# Mutating a minibinder against an enoyl-CoA hydratase/isomerase

The target is an enoyl-CoA hydratase/isomerase family protein from unclassified Nocardioides.

Target sequence: MQDTVAVEDTGGVRRVTLHRPPVNALTLVEYDALATAFEVPSATRVVLLRARGRVWSAGQDLGELREQVDDHARSAYLRRATRGVAAAARCPVPVLTALDGPAVGAGALLVACSDIVLGTPAASLAFPELRVGLRLGRSLLADLLPAAVVAHAFATGAPIAAERLHRLGVLAELVAPDELDERVEALLAELVAIPDAGLRWLRRLPRREELAADYLDEVARL

Starting minibinder: MKKMRMKYNKDEGTLYIWIRVDGLIIFIFVSFDDDDDDDDDFFLVKTEFDNELIDSEEDLAEYLRKFLDDENVERVLDVIRIERRR

A model of the two together, with the target as the first chain:
């Protein structure tokens, strides 16, 4: 059986790949696997996060959440799920994401845990779940997007597509699909060459901990 | 029933459609491929029950008939067709 969160370590890079057909929806299996993946070995200098398929991630598997039999079970579920996302936020080394498709909800929150995002025209972020009562994830977006853009995105569910993500500074580079792998590898080589203190500085760990703690506090208040 | 509320927004090649009918909420994210051909368009449909990847308007219409009458399915398809050309 192939893992839905695949991990490969080579050359100081941990490569984390989401692949749960058809849309990379996230269950507790994926959240637990992500938590483990972001506990990186000491030799790891940078993490590459990407997904396979046309949808980067549809986010929370709402069917699995709906199966929770009462409010206590739903709260316990969400606490466990958010620890998976928080582990990405607390990753001790820089995170590079290759965003080549739509990322929705918790999928978009994983992207927000990145220090650098490279994207293609197919990239988008969306947060539609406020309309089903999930008041979750705003804290992780604080440094990624201006507050008014966040409020608009949550209130409407409207996607923020690649060109706008690039204008907003979310995508450091917007590249053609057939050039993405080359640009990803070139940037990984640059990151791996940065001395340890520079990598820690780039990651901004004290700030990442604040964002992760605020995110976990959002769940506690549901 | 005919009481469907629908809102939609497009940003570049991505169209988002929100639908509410009889308490059910349906999210549709449409990815429009290159302007030359609609063969590579795809539809991410997200509901309280399913997350579906759908590859054609015909299959989308069939899926939506689980929840919507024919008139409302056609309203959704009309929005997609209009926004593809913009």
């Amino acid at each position: 059986m192939q893992d839905t969160v695949a991990v490969e370590d080579t050359g100081g890079v941990r490569r984390v790949t989401l692949h749960r057909p058809p849309v990379n929806a996230l269950t507790l299996v994926e959240y637990d696997a992500l938590a483990t993946a972001f506990e990186v070995p000491s030799a790891t200098r940078v993490v590459l996060l990407r997904a396979r398929g046309r949808v980067w991630s549809a986010g929370q598997d709402l069917g699995e959440l709906r199966e929770q039999v009462d409010d206590h079970a739903r709260s316990a579920y969400l606490r466990r799920a958010t620890r998976g996302v928080a582990a990405a936020a607390r990753c001790p080394v820089p995170v590079l994401t290759a965003l080549d498709g739509p990322a929705v909800g918790a999928g978009a929150l994983l992207v927000a845990c990145s220090d650098i995002v490279l994207g293609t025209p197919a990239a988008s972020l969306a947060f539609p779940e406020l309309r089903v009562g999930l008041r979750l994830g705003r804290s992780l977006l604080a440094d990624l997007l201006p507050a008014a853009v966040v409020a608009h995105a949550f209130a409407t569910g409207a996607p923020i597509a690649a060109e706008r993500l690039h204008r907003l500074g979310v995508l450091a580079e917007l590249v053609a699909p057939d050039e993405l792998d080359e640009r990803v590898e070139a940037l990984l080589a640059e990151l791996v060459a940065i001395p340890d203190a520079g990598l820690r500085w780039l990651r901004r760990l004290p700030r990442r901990e604040e964002l992760a703690a605020d995110y976990l506090d959002e769940v506690a208040r549901l | 029933m005919k009481k469907m509320r629908m809102k939609y927004n497009k940003d570049e090649g991505t169209l988002y459609i929100w639908i509410r009918v009889d308490g059910l909420i349906i999210f549709i994210f449409v990815s429009f491929d290159d302007d030359d051909d609609d063969d590579d368009d795809f539809f991410l449909v997200k509901t309280e029950f399913d997350n579906e990847l759908i590859d054609s308007e015909e299959d989308l219409a069939e899926y939506l008939r689980k929840f919507l009458d024919d008139e409302n399915v056609e309203r959704v398809l009309d929005v997609i067709r209009i926004e593809r050309r913009r």

Every verdict on binding comes from a predicted interface, so structures and outcomes alike are computed, not measured.

## 1. D11P

What happens when proline replaces D11 in strand 1 of the starting binder?

Prediction: D11P is predicted to be strongly damaging. The aspartate rests against target A161, hydrogen-bonds to its backbone and forms a salt bridge with target R164. Proline makes neither polar interaction and only grazes target A158 and P159. Other contacts shift, with binder N9 leaving target A158. Losing a polar anchor is the likely cause. The starting binder remains the working design, the parent of each mutant until one improves on it.

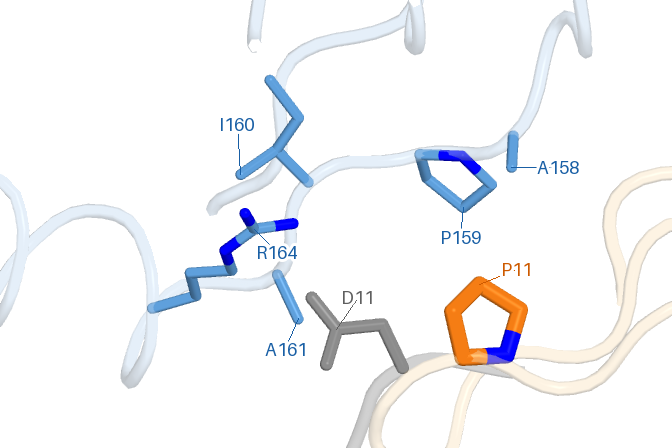
D11P with target A158, P159, I160, A161 and R164, showing the old side chain in gray, the new one in orange and target residues in blue. Throughout, dashed lines are the polar contacts of just the one model drawn; the discussion ignores those that don't recur across predictions.

## 2. K7N

How does the binder fare with asparagine in place of K7 in strand 1?

Prediction: This mutation is predicted to be neutral. The lysine holds its positive charge near target R131, also positive, while the shorter, uncharged asparagine hardly reaches that residue. Any repulsion relieved appears to matter little, and the working design keeps K7.

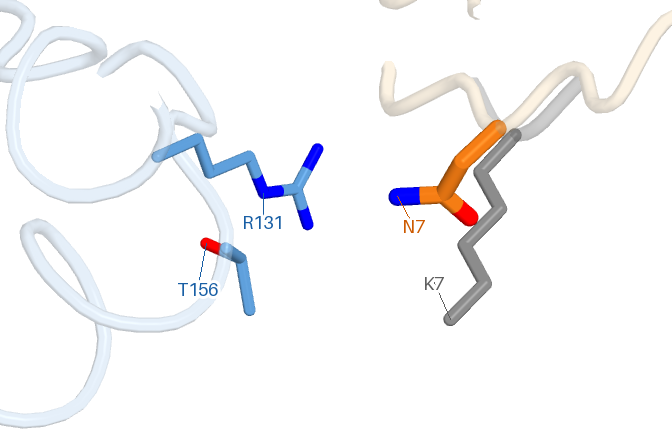
K7N beside target R131 and T156.

## 3. D11I

What follows if binder D11 becomes isoleucine?

Prediction: D11I is predicted to be highly deleterious. Isoleucine only brushes target A158, P159 and A161, giving up the hydrogen bond to the A161 backbone and the salt bridge to target R164. Unlike proline, isoleucine usually suits a strand, so their shared outcome points to the missing carboxylate more than to backbone distortion.

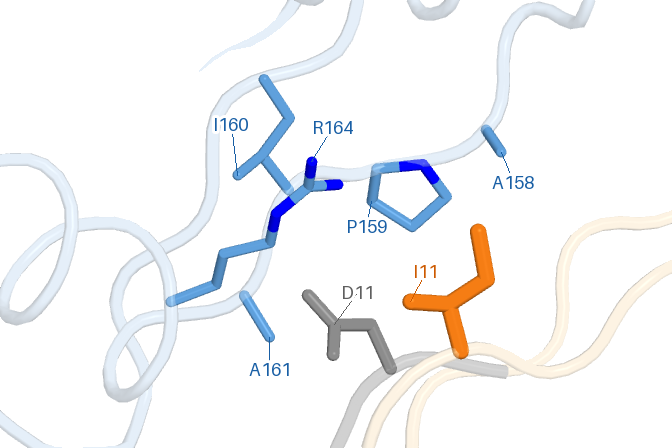
D11I among target A158, P159, I160, A161 and R164.

## 4. W18F

What is the effect of exchanging W18, in binder strand 2, for phenylalanine?

Prediction: The exchange is predicted to be advantageous. Both rings lie against target R131, so the contacts do not explain the gain, though a smaller side chain may fit more easily beside the arginine. W18F enters the working design.

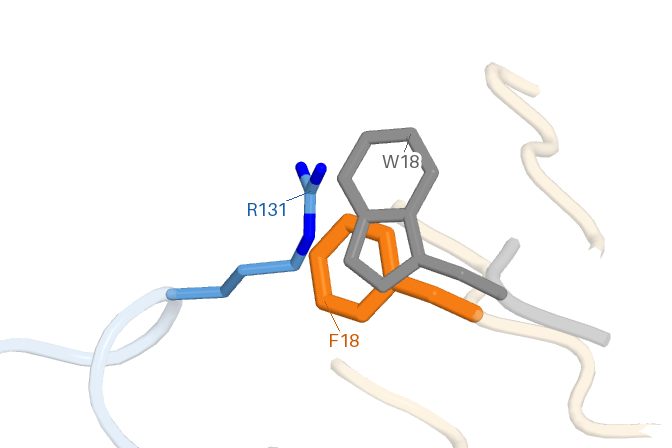
W18F next to target R131.

## 5. F49D

How does aspartate compare with phenylalanine at binder loop position 49?

Prediction: F49D is predicted to be severely damaging. The ring leans on target R66, whereas aspartate finds no lasting partner despite its complementary charge. Binder K46 also loses its salt bridge to target E129. A broad face against the arginine seems to serve better here than a short acid, and may steady neighbouring contacts.

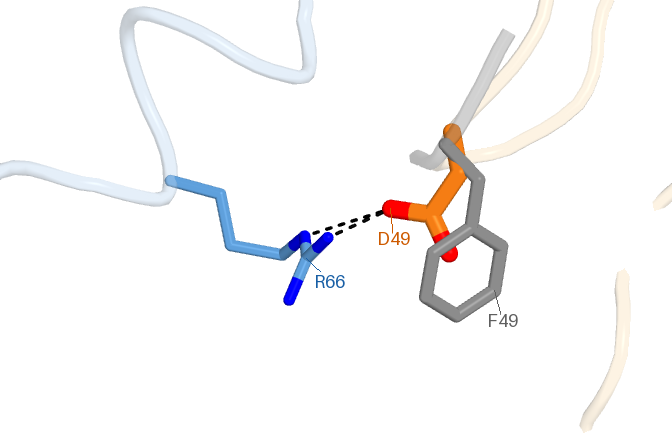
F49D with target R66.

## 6. N51Q

What comes of lengthening N51, in binder strand 5, to glutamine?

Prediction: The longer amide is predicted to be strongly deleterious. It keeps the asparagine's contacts with target V23 and A25 and adds hydrogen bonds to target D61 and the L62 backbone. Elsewhere, binder K7 and D11 lose packing against target R131 and P159, respectively, and binder E12 loses its hydrogen bond to the target E163 backbone. The extra length may nudge the whole binder, so local gains come at a distant cost.

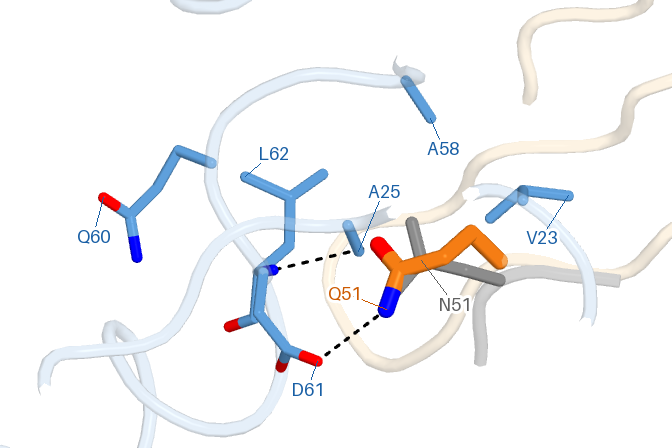
N51Q near target V23, A25, D61 and L62.

## 7. K46F

How does the binder respond to phenylalanine in place of K46 in strand 4?

Prediction: K46F is predicted to be very damaging. The lysine hydrogen-bonds to the backbone of target A58 and Q60 and pairs with target E129. Phenylalanine retains packing against target A58 and L62 and reaches V104, but makes none of those polar links. New hydrogen bonds from binder N51 to the target backbone do not compensate, suggesting that this site needs the lysine's charged tip.

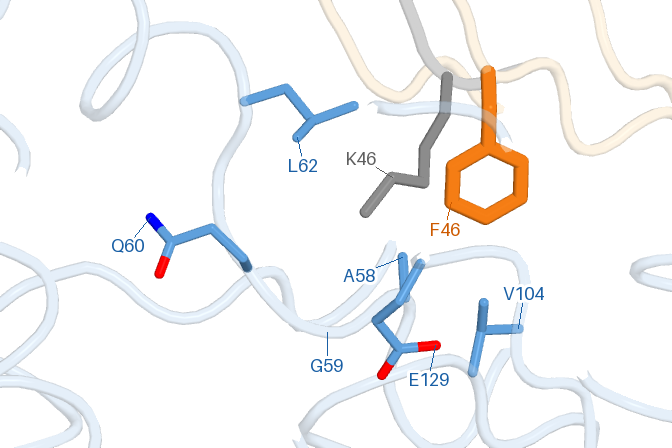
K46F amid target A58, Q60, L62, V104 and E129.

## 8. T14L

What does replacing T14 with leucine do in binder strand 2?

Prediction: The replacement is predicted to be deleterious. Threonine sits against target P159, and leucine extends that contact to target A161. However, binder E12 loses its hydrogen bonds to the backbone of target E163 and R164. The added bulk probably displaces the adjacent binder loop.

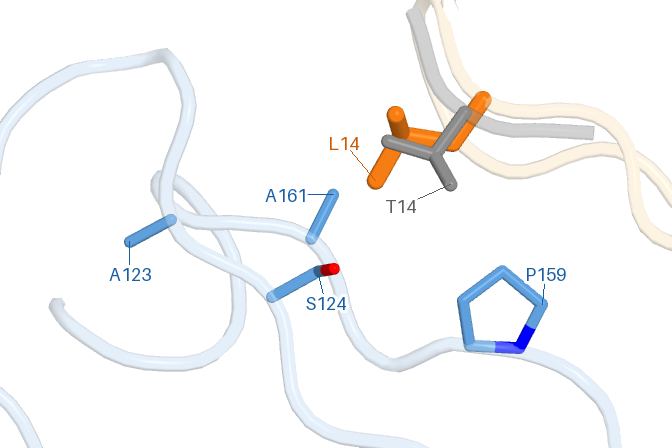
T14L with target A123, S124, P159 and A161.

## 9. T47L

What happens when the binder's loop residue T47 becomes leucine?

Prediction: T47L is predicted to be severely damaging. Threonine makes only glancing contact with target L62, yet the mutant cannot be placed reliably on the target. So slight a contact does not explain the result, although the threonine might help shape its own loop.

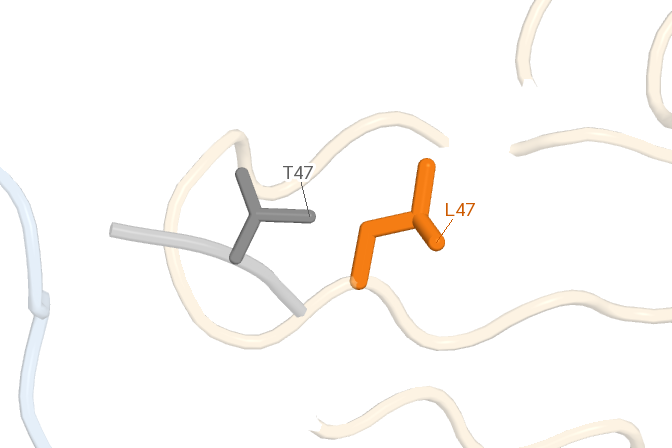
T47L, with the mutant overlaid on the working design's pose and no target residue near enough to draw.

## 10. K7L

How does leucine perform in place of binder K7?

Prediction: This mutant is predicted to be deleterious. In the current working design, the lysine lies against target R131 despite their like charges, and leucine scarcely reaches it. That packing may be worth keeping. Asparagine was neutral here, but in the starting binder, where the lysine had no such packing to lose.

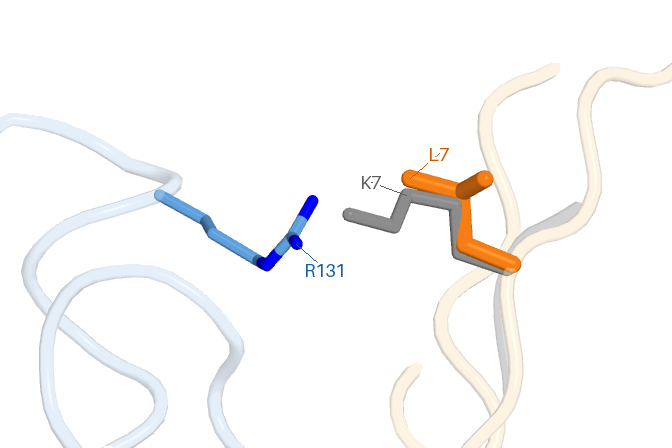
K7L beside target R131.

## 11. E48Y

What results from putting tyrosine at the binder's loop residue E48?

Prediction: E48Y is predicted to be highly damaging. The glutamate rests on target R66 and hydrogen-bonds to it through its own backbone. With tyrosine, the modelled complex is too uncertain for new contacts to be read. A bulky, uncharged ring may suit this spot beside the arginine less well than a flexible acid.

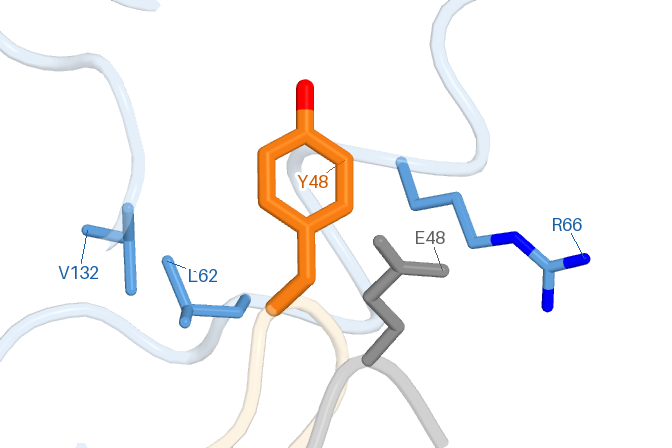
E48Y with target L62, R66 and V132.

## 12. N9F

How does the binder fare when N9, in strand 1, becomes phenylalanine?

Prediction: The mutation is predicted to be strongly deleterious. Asparagine fits against target A158, while the mutant has no dependable placement on the target. There may be too little room for a ring so close to the target surface, though no reliable structure confirms this.

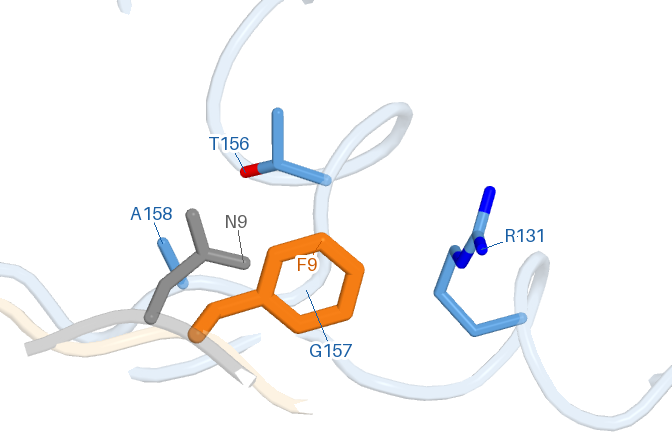
N9F near target R131, T156, G157 and A158.

## 13. K46S

What follows from shortening binder K46 to serine?

Prediction: K46S is predicted to be very damaging. Serine only skims target L62 and lacks the lysine's links to target A58, Q60 and E129. Binder E12 and F29 lose contacts as well. Since both a large ring and a small polar group fare badly, this position probably calls for reach and positive charge together.

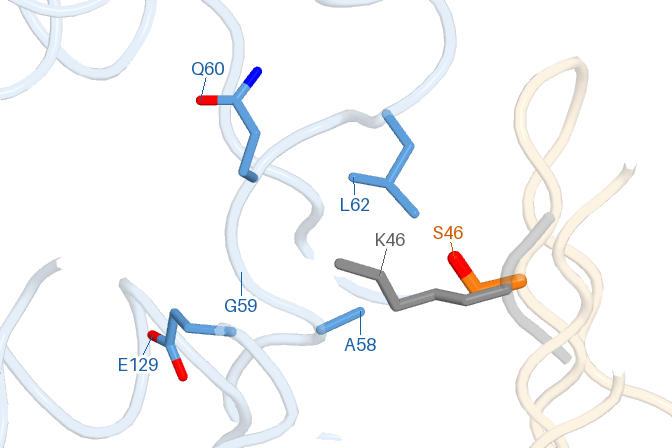
K46S among target A58, G59, Q60, L62 and E129.

## 14. F29I

What is the effect of isoleucine in place of F29 in binder strand 3?

Prediction: This swap is predicted to be severely deleterious. The ring covers a nonpolar patch formed by target V104, A126 and P128, of which isoleucine just grazes V104. The salt bridge from binder K46 to target E129 also disappears. Hydrophobicity alone seems insufficient without the ring's length and breadth.

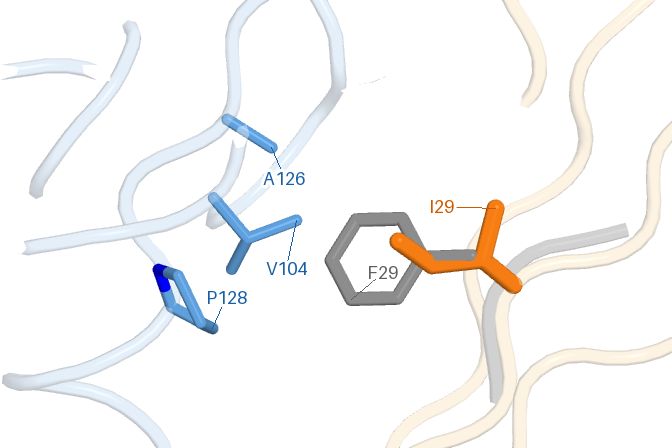
F29I with target V104, A126 and P128.

## 15. E12W

How does tryptophan compare with glutamate at binder loop position 12?

Prediction: E12W is predicted to be strongly damaging. Both side chains touch target A161 and E163, but only glutamate hydrogen-bonds to the backbone of target A162, E163 and R164. These residues begin a helix, where exposed amide groups welcome a carboxylate. Such capping plausibly outweighs the nearby negative charge of target E163.

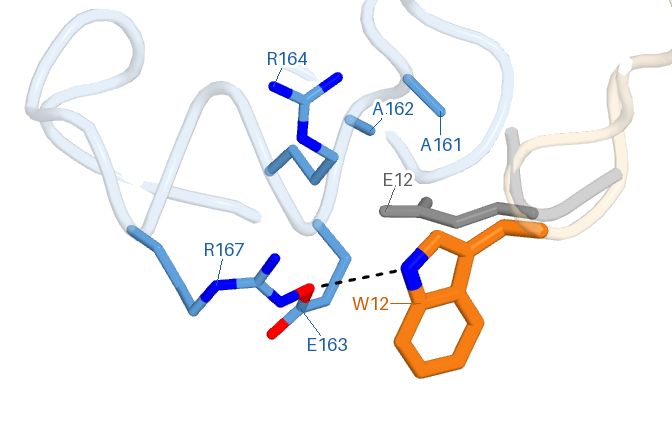
E12W beside target A161, A162, E163, R164 and R167.

## 16. N51M

What happens when methionine replaces binder N51?

Prediction: Methionine is predicted to be highly deleterious here. Asparagine nestles against target V23 and A25, but no trustworthy arrangement of the complex emerges for the mutant. Taken with N51Q, this suggests that a longer side chain is unwelcome, whether polar or not.

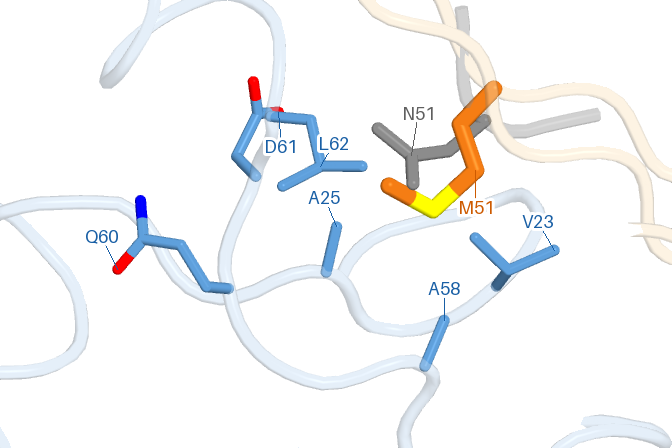
N51M near target V23, A25, D61 and L62.

## 17. F18Q

What results from changing F18, in binder strand 2, to glutamine?

Prediction: F18Q is predicted to be beneficial. Glutamine still lies against target R131 and adds a hydrogen bond to it. Binder I25 and F27 now meet that arginine too, while binder K7 trades its packing there for a hydrogen bond to the target T156 backbone. Some packing against target V132 and A58 is lost. The progression from tryptophan to phenylalanine to glutamine suggests that target R131 prefers a slimmer partner, especially one that accepts a hydrogen bond. The working design takes Q18.

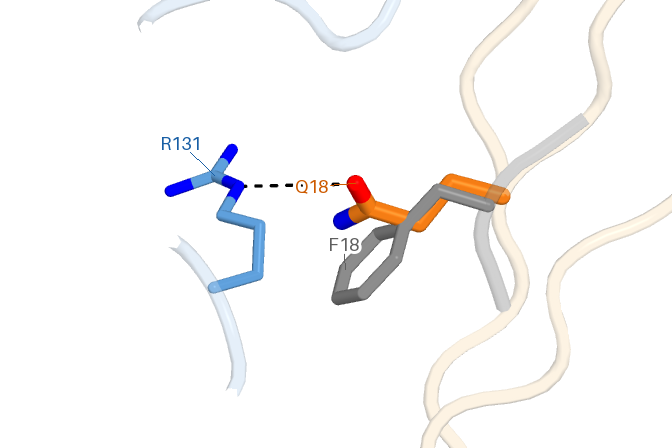
F18Q next to target R131.

## 18. F42W

How does the binder respond to tryptophan in place of F42 in strand 4?

Prediction: F42W is predicted to be damaging. Phenylalanine rests against target R54, and tryptophan spreads further, onto target V55 and P102. Binder Y16 and N51 also gain packing, while binder D11 loses touch with target P159. The contacts offer no clear explanation, and the working design keeps F42.

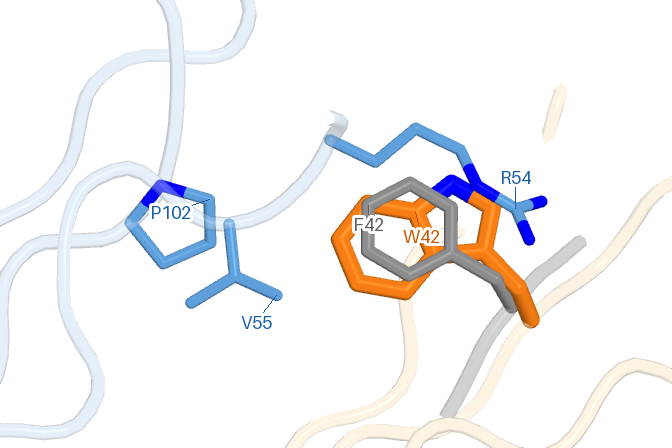
F42W with target R54, V55 and P102.

## The resulting design

The best design is mutant 17, which differs from the start only by W18Q, reached through W18F and then F18Q. The net change is predicted to be strongly advantageous, and the interface is modelled with confidence.

Final sequence: MKKMRMKYNKDEGTLYIQIRVDGLIIFIFVSFDDDDDDDDDFFLVKTEFDNELIDSEEDLAEYLRKFLDDENVERVLDVIRIERRR

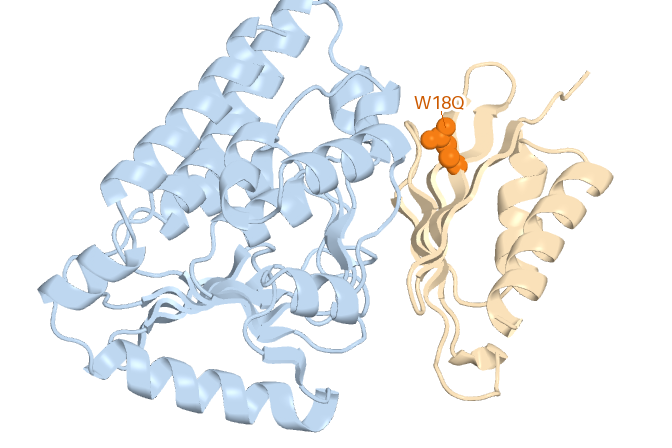
The whole final complex, with the target in pale blue, the binder in pale orange and the W18Q side chain as orange spheres.

## What this target wants from a binder

The predictions favor precisely placed charged groups that engage the target's backbone. Binder D11 links to target A161 and R164, binder E12 caps the target helix starting at A162, and binder K46 reaches target A58, Q60 and E129. At binder position 18, a slim hydrogen-bonding amide is preferred to either ring tried against target R131.

They also favor phenylalanine at binder position 29, over target V104, A126 and P128, and at binder positions 42 and 49, against target R54 and R66, respectively. Compact polar residues are preferred at binder N9, T14, T47 and N51, and glutamate over tyrosine at binder position 48. Binder Y16, I25, F27, L44, L53 and D55 also contact the target, but their preferences are untested.

The predictions argue against trading the charged anchors for uncharged side chains, removing the rings at binder positions 29 and 49, or enlarging the compact residues. Extra local contact is no guarantee of better predicted binding: N51Q, T14L and F42W each touch more of the target, yet each fares worse than its parent.